# Shaping a nanobody against a DUF3574 protein

A methionine sits in a loop of the target, a DUF3574 domain-containing protein from unclassified Caudoviricetes, and several side chains of a 115-residue nanobody gather around it.

Target sequence: MRNAPIAAMFTAPNRKPLRKVSPAYVQVNVGRNVGMGPLSPAQWAAFQAEVVDALRAATIGRGVISTHTGRGAWQDDNGNTVSEDSAYFSTFAVVDVPALRGALRTVRNRFEQDAIALIVGSELI

Starting nanobody: QLQLVESGGGLVQAGGSMRLSCAASRNIASYIMGWHRQAPGKQRELVAKIGRQWANYADSVKGRFTISRDNTKNTVYLQMNSLKVEDTAVYYCAAYSREYRKTYWGQGTQVTVSS

Predicted complex (target, then binder):
């Protein structure tokens, strides 16, 4: 006998076949720098909040979103190490990844960020 | 290839005002524009920067300096009020390109605040 809750989602037959609906580890990484220096404290808080809101909106159910803050380091085009405030937000849940990706692109552009890292892991080989 | 030329620097008495201009050789609408300064013997520091819908300021100038841009003239301004001797520095215009992930710098303009 199979667990019933996910199977009940197949009540609309003529739809495209559902993807495998299972929890995945999803992590979103952001940095505070925008161009030549950091976002202001208010903008940094707003940026983080919008990323969390995007992740929460794409998460099915009441999954926990873990928040982690610290410092990140990377190499610039001249080979210098640049350190900046960073954060990442993670969950283990069923996540609509295409919707999350679109929402994160919007947030990235609003805060004029070069990139937002989106990490999706459900298995490793 | 983006060229930036600052103007408007000079000598001013403490408490006075001065406006710096930065003319860009290309459309700047997509750049994050900024002003940095370097006093003798100090590291270059960010003074102000401006994106499409926001501006940020160093704490030391907040409330006294205002950055603005006119994208139709490809020009960025720094209005400096209530100037202090500590504001004496070479002021550099900067432009950050998200497309190339590169910062372009002007050659600088001297601002000297006398007591």
């Amino acid at each position: 006998m199979r667990n019933a809750p996910i199977a009940a989602m197949f009540t609309a037959p003529n739809r495209k076949p559902l993807r495998k609906v299972s929890p995945a580890y999803v992590q979103v990484n952001v940095g505070r720098n925008v161009g030549m220096g950091p976002l202001s404290p208010a903008q940094w808080a707003a940026f983080q909040a919008e990323v969390v809101d995007a992740l929460r909106a794409a998460t099915i159910g009441r999954g926990v979103i873990s928040t982690h803050t610290g410092r990140g380091a990377w190499q610039d085009d001249n080979g210098n190490t640049v350190s900046e405030d960073s954060a990442y937000f993670s969950t283990f849940a069923v996540v609509d990844v295409p919707a999350l990706r679109g929402a994160l692109r919007t947030v990235r552009n609003r805060f004029e960020q070069d990139a937002i890292a989106l990490i999706v892991g459900s298995e490793l080989i | 290839q983006l060229q930036l030329v600052e103007s408007g620097g000079g000598l001013v008495q403490a408490g006075g005002s001065m406006r710096l201009s930065c003319a860009a050789s290309r459309n700047i609408a997509s750049y994050i524009m900024g002003w940095h300064r370097q006093a003798p013997g100090k590291q270059r520091e960010l003074v102000a920067k401006i994106g499409r819908q926001w501006a940020n300021y160093a704490d030391s100038v907040k409330g006294r300096f205002t950055i603005s841009r006119d994208n139709t003239k490809n020009t960025v301004y720094l209005q400096m009020n209530s100037l202090k001797v500590e504001d004496t520095a070479v002021y550099y215009c900067a432009a950050y390109s998200r497309e190339y992930r590169k910062t372009y710098w002007g050659q600088g303009t001297q601002v000297t605040v006398s007591s």

That methionine is M36, and a second target loop presents the acidic E112 and D114. Numbering is sequential along each chain, not by an antibody scheme. All structures and binding effects here come from computation, not measurement. Each trial modifies the best design so far, called the reference.

## Trial 1: R52N and R101K

Binder R52, in CDR2, forms a salt bridge with target E112 and hydrogen-bonds to the N109 backbone. Binder R101, in CDR3, rests against target D114. What do R52N and R101K do to the strength of the complex?

Result: They are predicted to weaken it. No reliable pose emerges; losing the salt bridge is a plausible cause, but neither substitution is isolated.

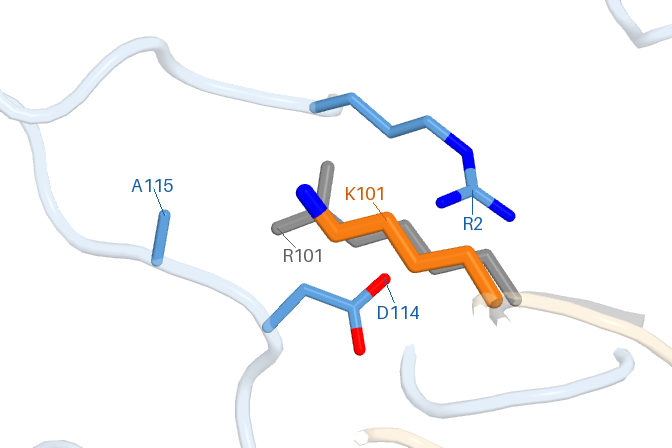
R101K, with the old side chain gray, the new one orange, and target R2, D114 and A115 blue. In every panel, a dashed line is a polar contact in that particular model; the text goes by what most predictions agree on, which may be fewer bonds.

## Trial 2: R98H and T103I

In CDR3, binder R98 contacts target N109, E112 and Q113 but lies near the like-charged R108. Binder T103 touches target M36. What affinity change is expected from R98H with T103I?

Result: A predicted increase, and both carry forward. H98 hydrogen-bonds to target D114 and the E112 backbone, binder R101 gains a salt bridge to D114, and I103 only grazes M36. Relief of charge repulsion may contribute.

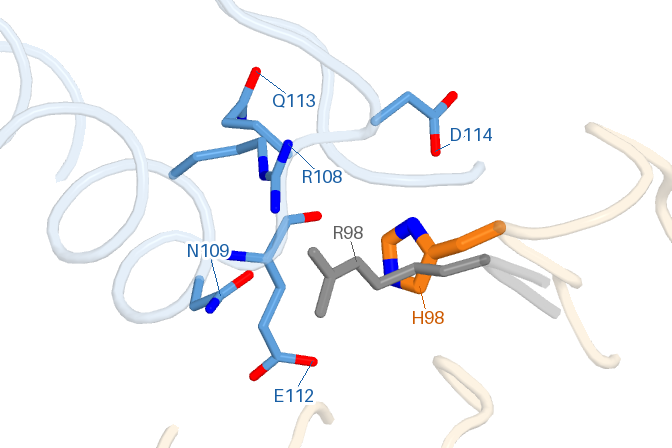
R98H beside target R108, N109, E112, Q113 and D114.

## Trial 3: R52F and Y100N

Binder R52 still pairs with target E112, while Y100 in CDR3 just brushes target D77. How should R52F with Y100N rank against the reference?

Result: Far below it in predicted binding. The model finds no dependable pose. Phenylalanine cannot replace arginine's charge, which may matter, though Y100N could share the blame.

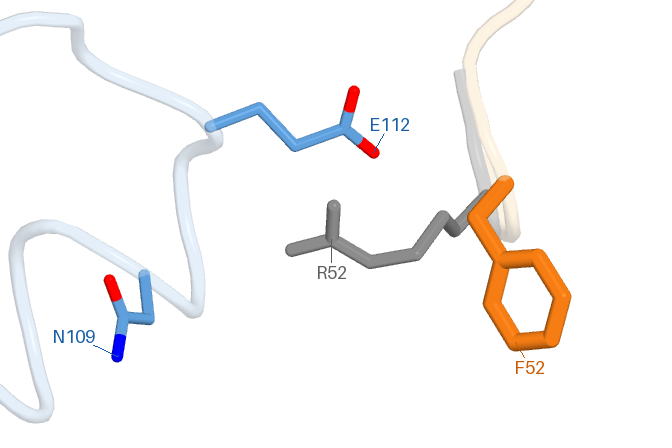
R52F beside target N109 and E112.

## Trial 4: Q53R and W54N

In CDR2, binder Q53 scarcely reaches target E112, whereas W54 hydrogen-bonds to it and lies against target V34. How do Q53R and W54N affect complex formation?

Result: It is predicted to be disfavoured. R53 adds little contact, N54 bonds to the target's R110 backbone, and binder R52 loses its salt bridge. The large ring may help organise this patch.

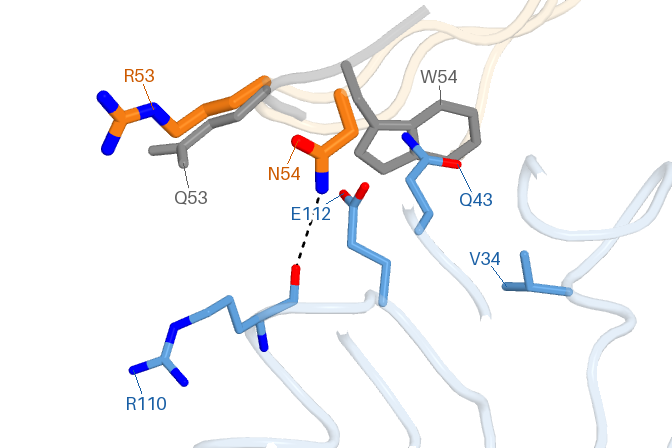
W54N and Q53R with target V34, Q43, R110 and E112.

## Trial 5: Y96F and R101K

Binder Y96, in CDR3, lies against target G35 and hydrogen-bonds to D114, the salt-bridge partner of binder R101. Would Y96F with R101K make the binder better?

Result: Probably not; predicted binding is far worse, with no trustworthy pose. Both substitutions look conservative, yet removing the hydroxyl and the guanidinium together may leave D114 poorly satisfied.

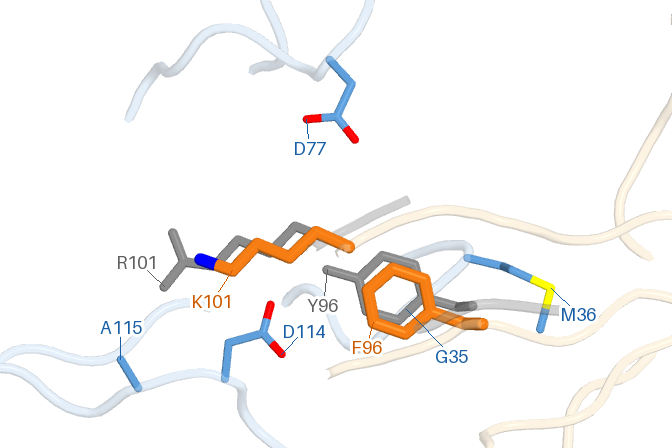
Y96F and R101K near target G35, M36 and D114.

## Trial 6: G34H

Binder G34, in CDR1, has no side chain and hardly meets target M36. In what direction, if any, would G34H move binding?

Result: Upward, by prediction, and G34H joins the reference. H34 presses against M36 and hydrogen-bonds to its backbone, as binder K49 now does too. Histidine apparently fills unused space while supplying a polar partner.

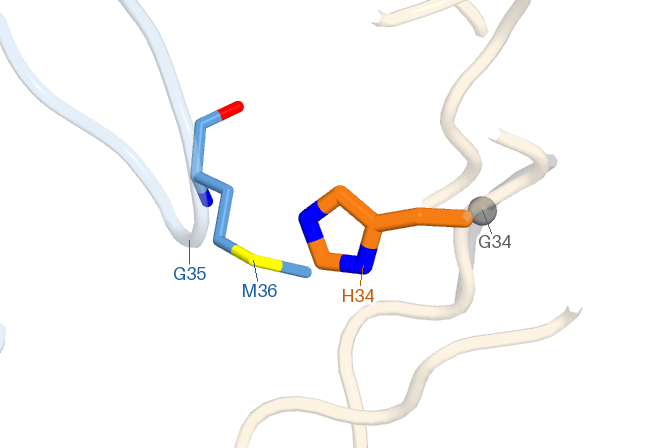
G34H beside target G35 and M36.

## Trial 7: H98Y

Binder H98 hydrogen-bonds to target D114 and the E112 backbone. What does H98Y do to the strength of the complex?

Result: It greatly weakens the modelled complex. With no reliable pose, contacts cannot explain why, but tyrosine may be too bulky so close to the target loop.

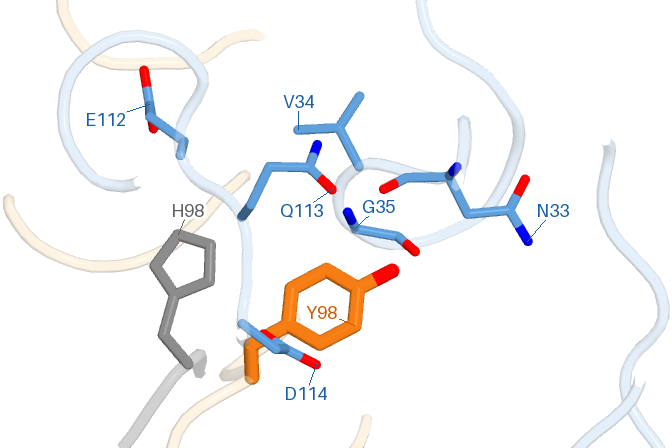
H98Y laid onto the earlier design's pose, near target V34, G35, E112 and D114.

## Trial 8: R52K and Y96W

Binder R52 engages target N109 and E112, and binder Y96 meets target G35 and D114. What affinity change is expected from R52K with Y96W?

Result: None to speak of is predicted, so the reference stays. W96 reproduces tyrosine's contacts, hydrogen bond included. K52 remains against E112 without the salt bridge or the N109 bond, suggesting that a nearby positive charge may suffice.

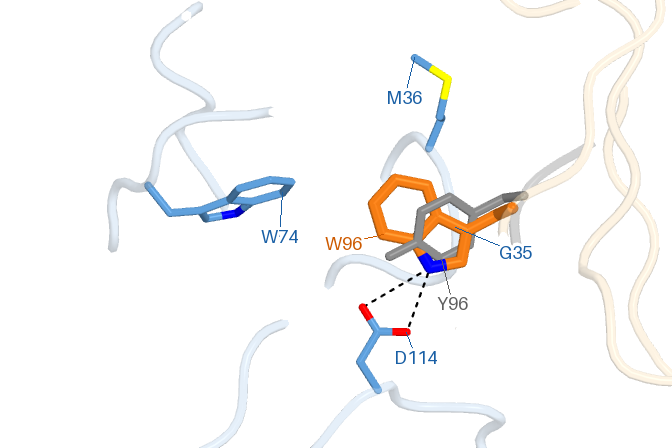
Y96W with target G35, M36, W74 and D114.

## Trial 9: I103D

Binder I103 now rests on target M36. How should I103D rank against the reference?

Result: Below it in predicted binding. D103 still touches M36, but binder H98 loses hold of target E112, and binder K49 of the M36 backbone. A carboxylate probably pays a cost for shedding water beside nonpolar methionine.

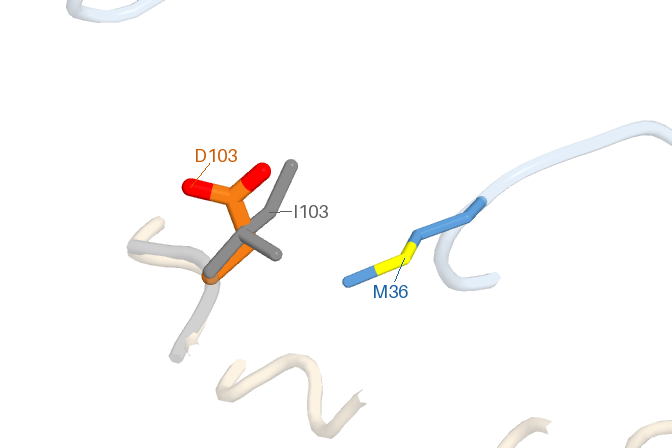
I103D beside target M36.

## Trial 10: G51H and I103E

Binder G51, in CDR2, makes only glancing contact with target E112, and binder I103 leans on target M36. How do G51H and I103E affect complex formation?

Result: It is predicted to be strongly disfavoured, and no convincing pose appears. Another acid beside M36, crowding at position 51, or both could be responsible.

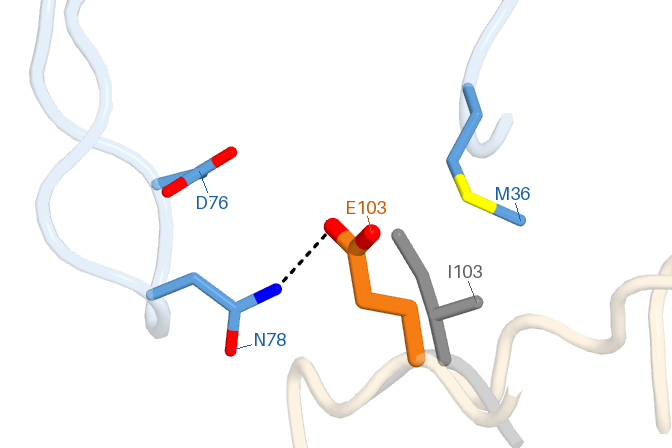
I103E with target M36, D76 and N78.

## Trial 11: I103T

This substitution restores the starting threonine where binder I103 meets target M36. Would I103T make the binder better?

Result: Probably not; predicted binding looks unchanged, and I103 stays. T103 keeps the M36 contact, so either uncharged, branched side chain seems adequate. This hints that R98H drove the gain in trial 2, although the background now includes H34.

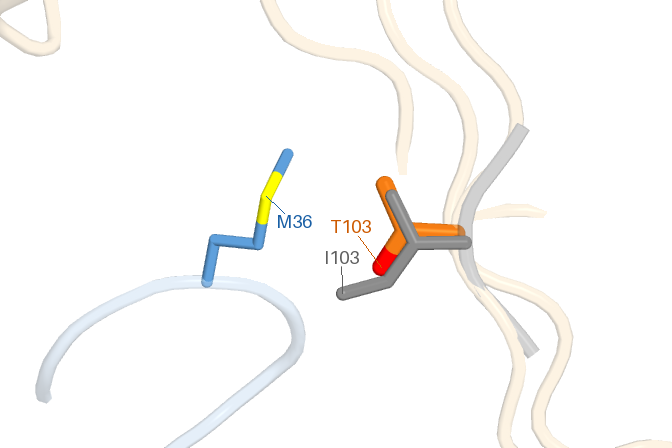
I103T beside target M36.

## Trial 12: I32R and Y96Q

Binder I32, in CDR1, covers target V34 and G35, while binder Y96 spans target G35 and D114. In what direction, if any, would I32R with Y96Q move binding?

Result: Sharply downward, by prediction, with no settled pose. Placing a charge against a nonpolar patch and removing an aromatic ring could each hurt.

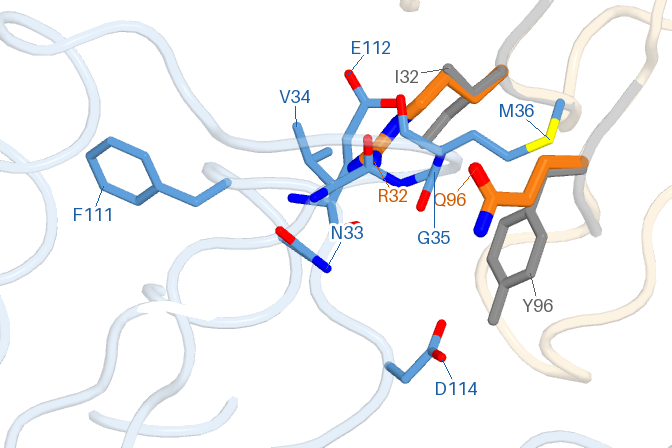
I32R and Y96Q laid onto the earlier design's pose, near target V34, G35, E112 and D114.

## Trial 13: R52S and Q53S

Binder R52 holds target E112 and N109, while its neighbour Q53 only skims E112. What do R52S and Q53S do to the strength of the complex?

Result: They weaken it greatly in the model. S52 hydrogen-bonds to E112, but S53 has no lasting contact, the pose shifts, and binder R101 no longer rests on target D114. A short, neutral donor seems a poor replacement for a long cation.

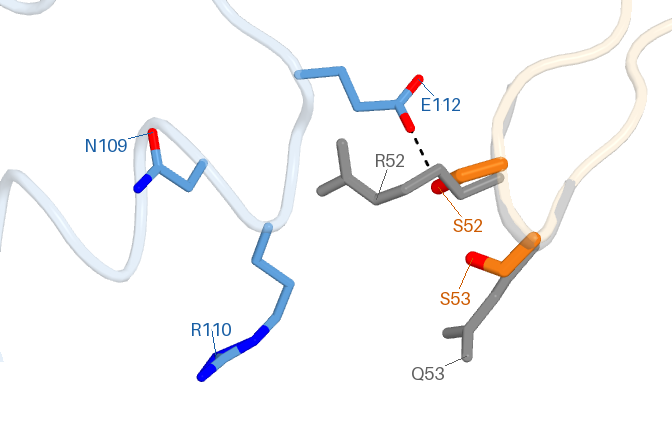
R52S and Q53S with target N109, R110 and E112.

## Trial 14: K49S and A94L

Binder K49, in CDR2, hydrogen-bonds to the target backbone at V34, M36, G37 and P38. Binder A94, in CDR3, sits at the fringe of M36. What affinity change is expected from K49S with A94L?

Result: A predicted decrease. L94 reaches M36, but S49 makes no stable contact, binder H98 loses hydrogen bonds, and binder W105 leaves M36. The added packing apparently cannot make up for these losses.

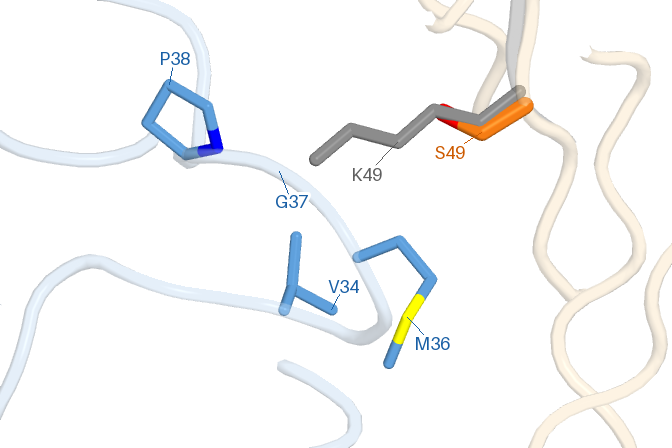
K49S with target V34, M36, G37 and P38.

## Trial 15: H98T and I103V

Binder H98 bonds to target E112 and D114, and binder I103 contacts target M36. How should H98T with I103V rank against the reference?

Result: Above it in predicted binding, and both are kept. V103 stays on M36, while T98 only lightly touches target E112, Q113 and D114. The contacts do not explain the gain, and neither substitution can claim it alone.

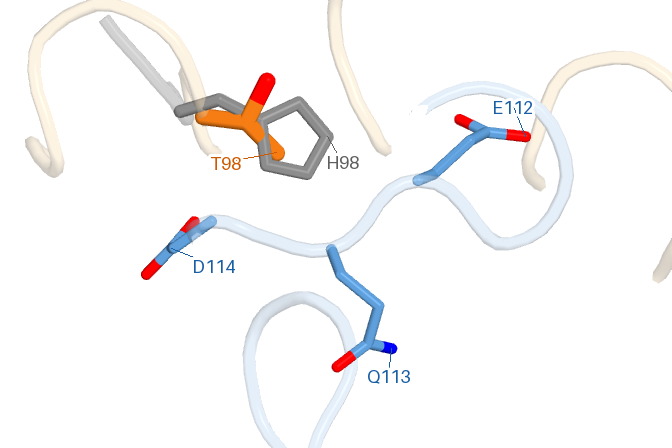
H98T beside target E112, Q113 and D114.

## Trial 16: Q53R and W54L

Binder Q53 lies at the edge of target E112, while binder W54 covers target V34 and hydrogen-bonds to E112. How do Q53R and W54L affect complex formation?

Result: It is predicted to be strongly disfavoured. R53 bonds to the target's R110 backbone and L54 meets target F111 and E112, but binder R52 loses its salt bridge and K49 its bonds to target G37 and P38. Losing tryptophan may be the cause, though Q53R accompanies it here as in trial 4.

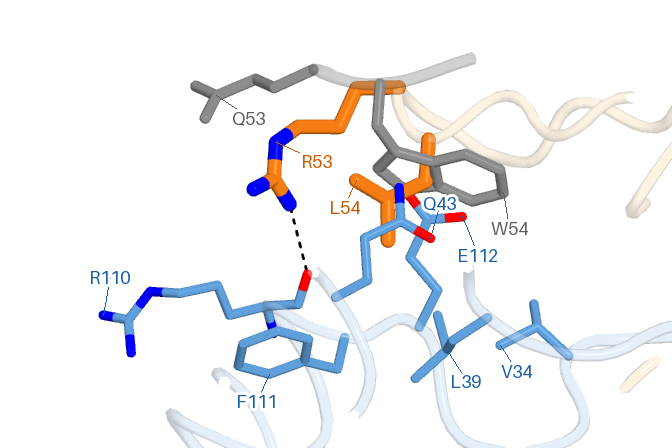
W54L and Q53R with target V34, R110, F111 and E112.

## The final design

The best design comes from trial 15 and carries G34H, R98T and T103V relative to the start. Its predicted binding is far better than the starting nanobody's, with moderate confidence in the modelled interface.

Final sequence: QLQLVESGGGLVQAGGSMRLSCAASRNIASYIMHWHRQAPGKQRELVAKIGRQWANYADSVKGRFTISRDNTKNTVYLQMNSLKVEDTAVYYCAAYSTEYRKVYWGQGTQVTVSS

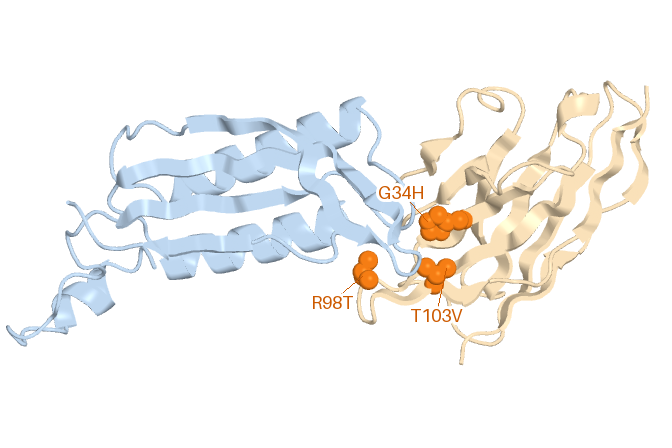
The final complex, with the target pale blue, the binder pale orange, and side chains that differ from the start as orange spheres.

## What this target wants

The predictions favour enclosing target M36 with binder H34, H36, W105 and an uncharged, branched residue at 103. Of these, H34 has the clearest support as an improvement. Along the same target loop, nonpolar binder I32 covers V34 and G35, and binder K49 donates hydrogen bonds to the backbone.

At target E112, they favour a long, positive side chain at binder position 52 beside tryptophan at 54. Target D114 appears best served by an aromatic hydrogen-bond donor at binder position 96 and arginine at 101, with a compact residue such as threonine at 98.

The predictions argue against an acid at binder position 103 and tyrosine at 98. They also discourage removing the charges at 49 and 52 or the donor-bearing rings at 54 and 96, although that advice rests on paired substitutions.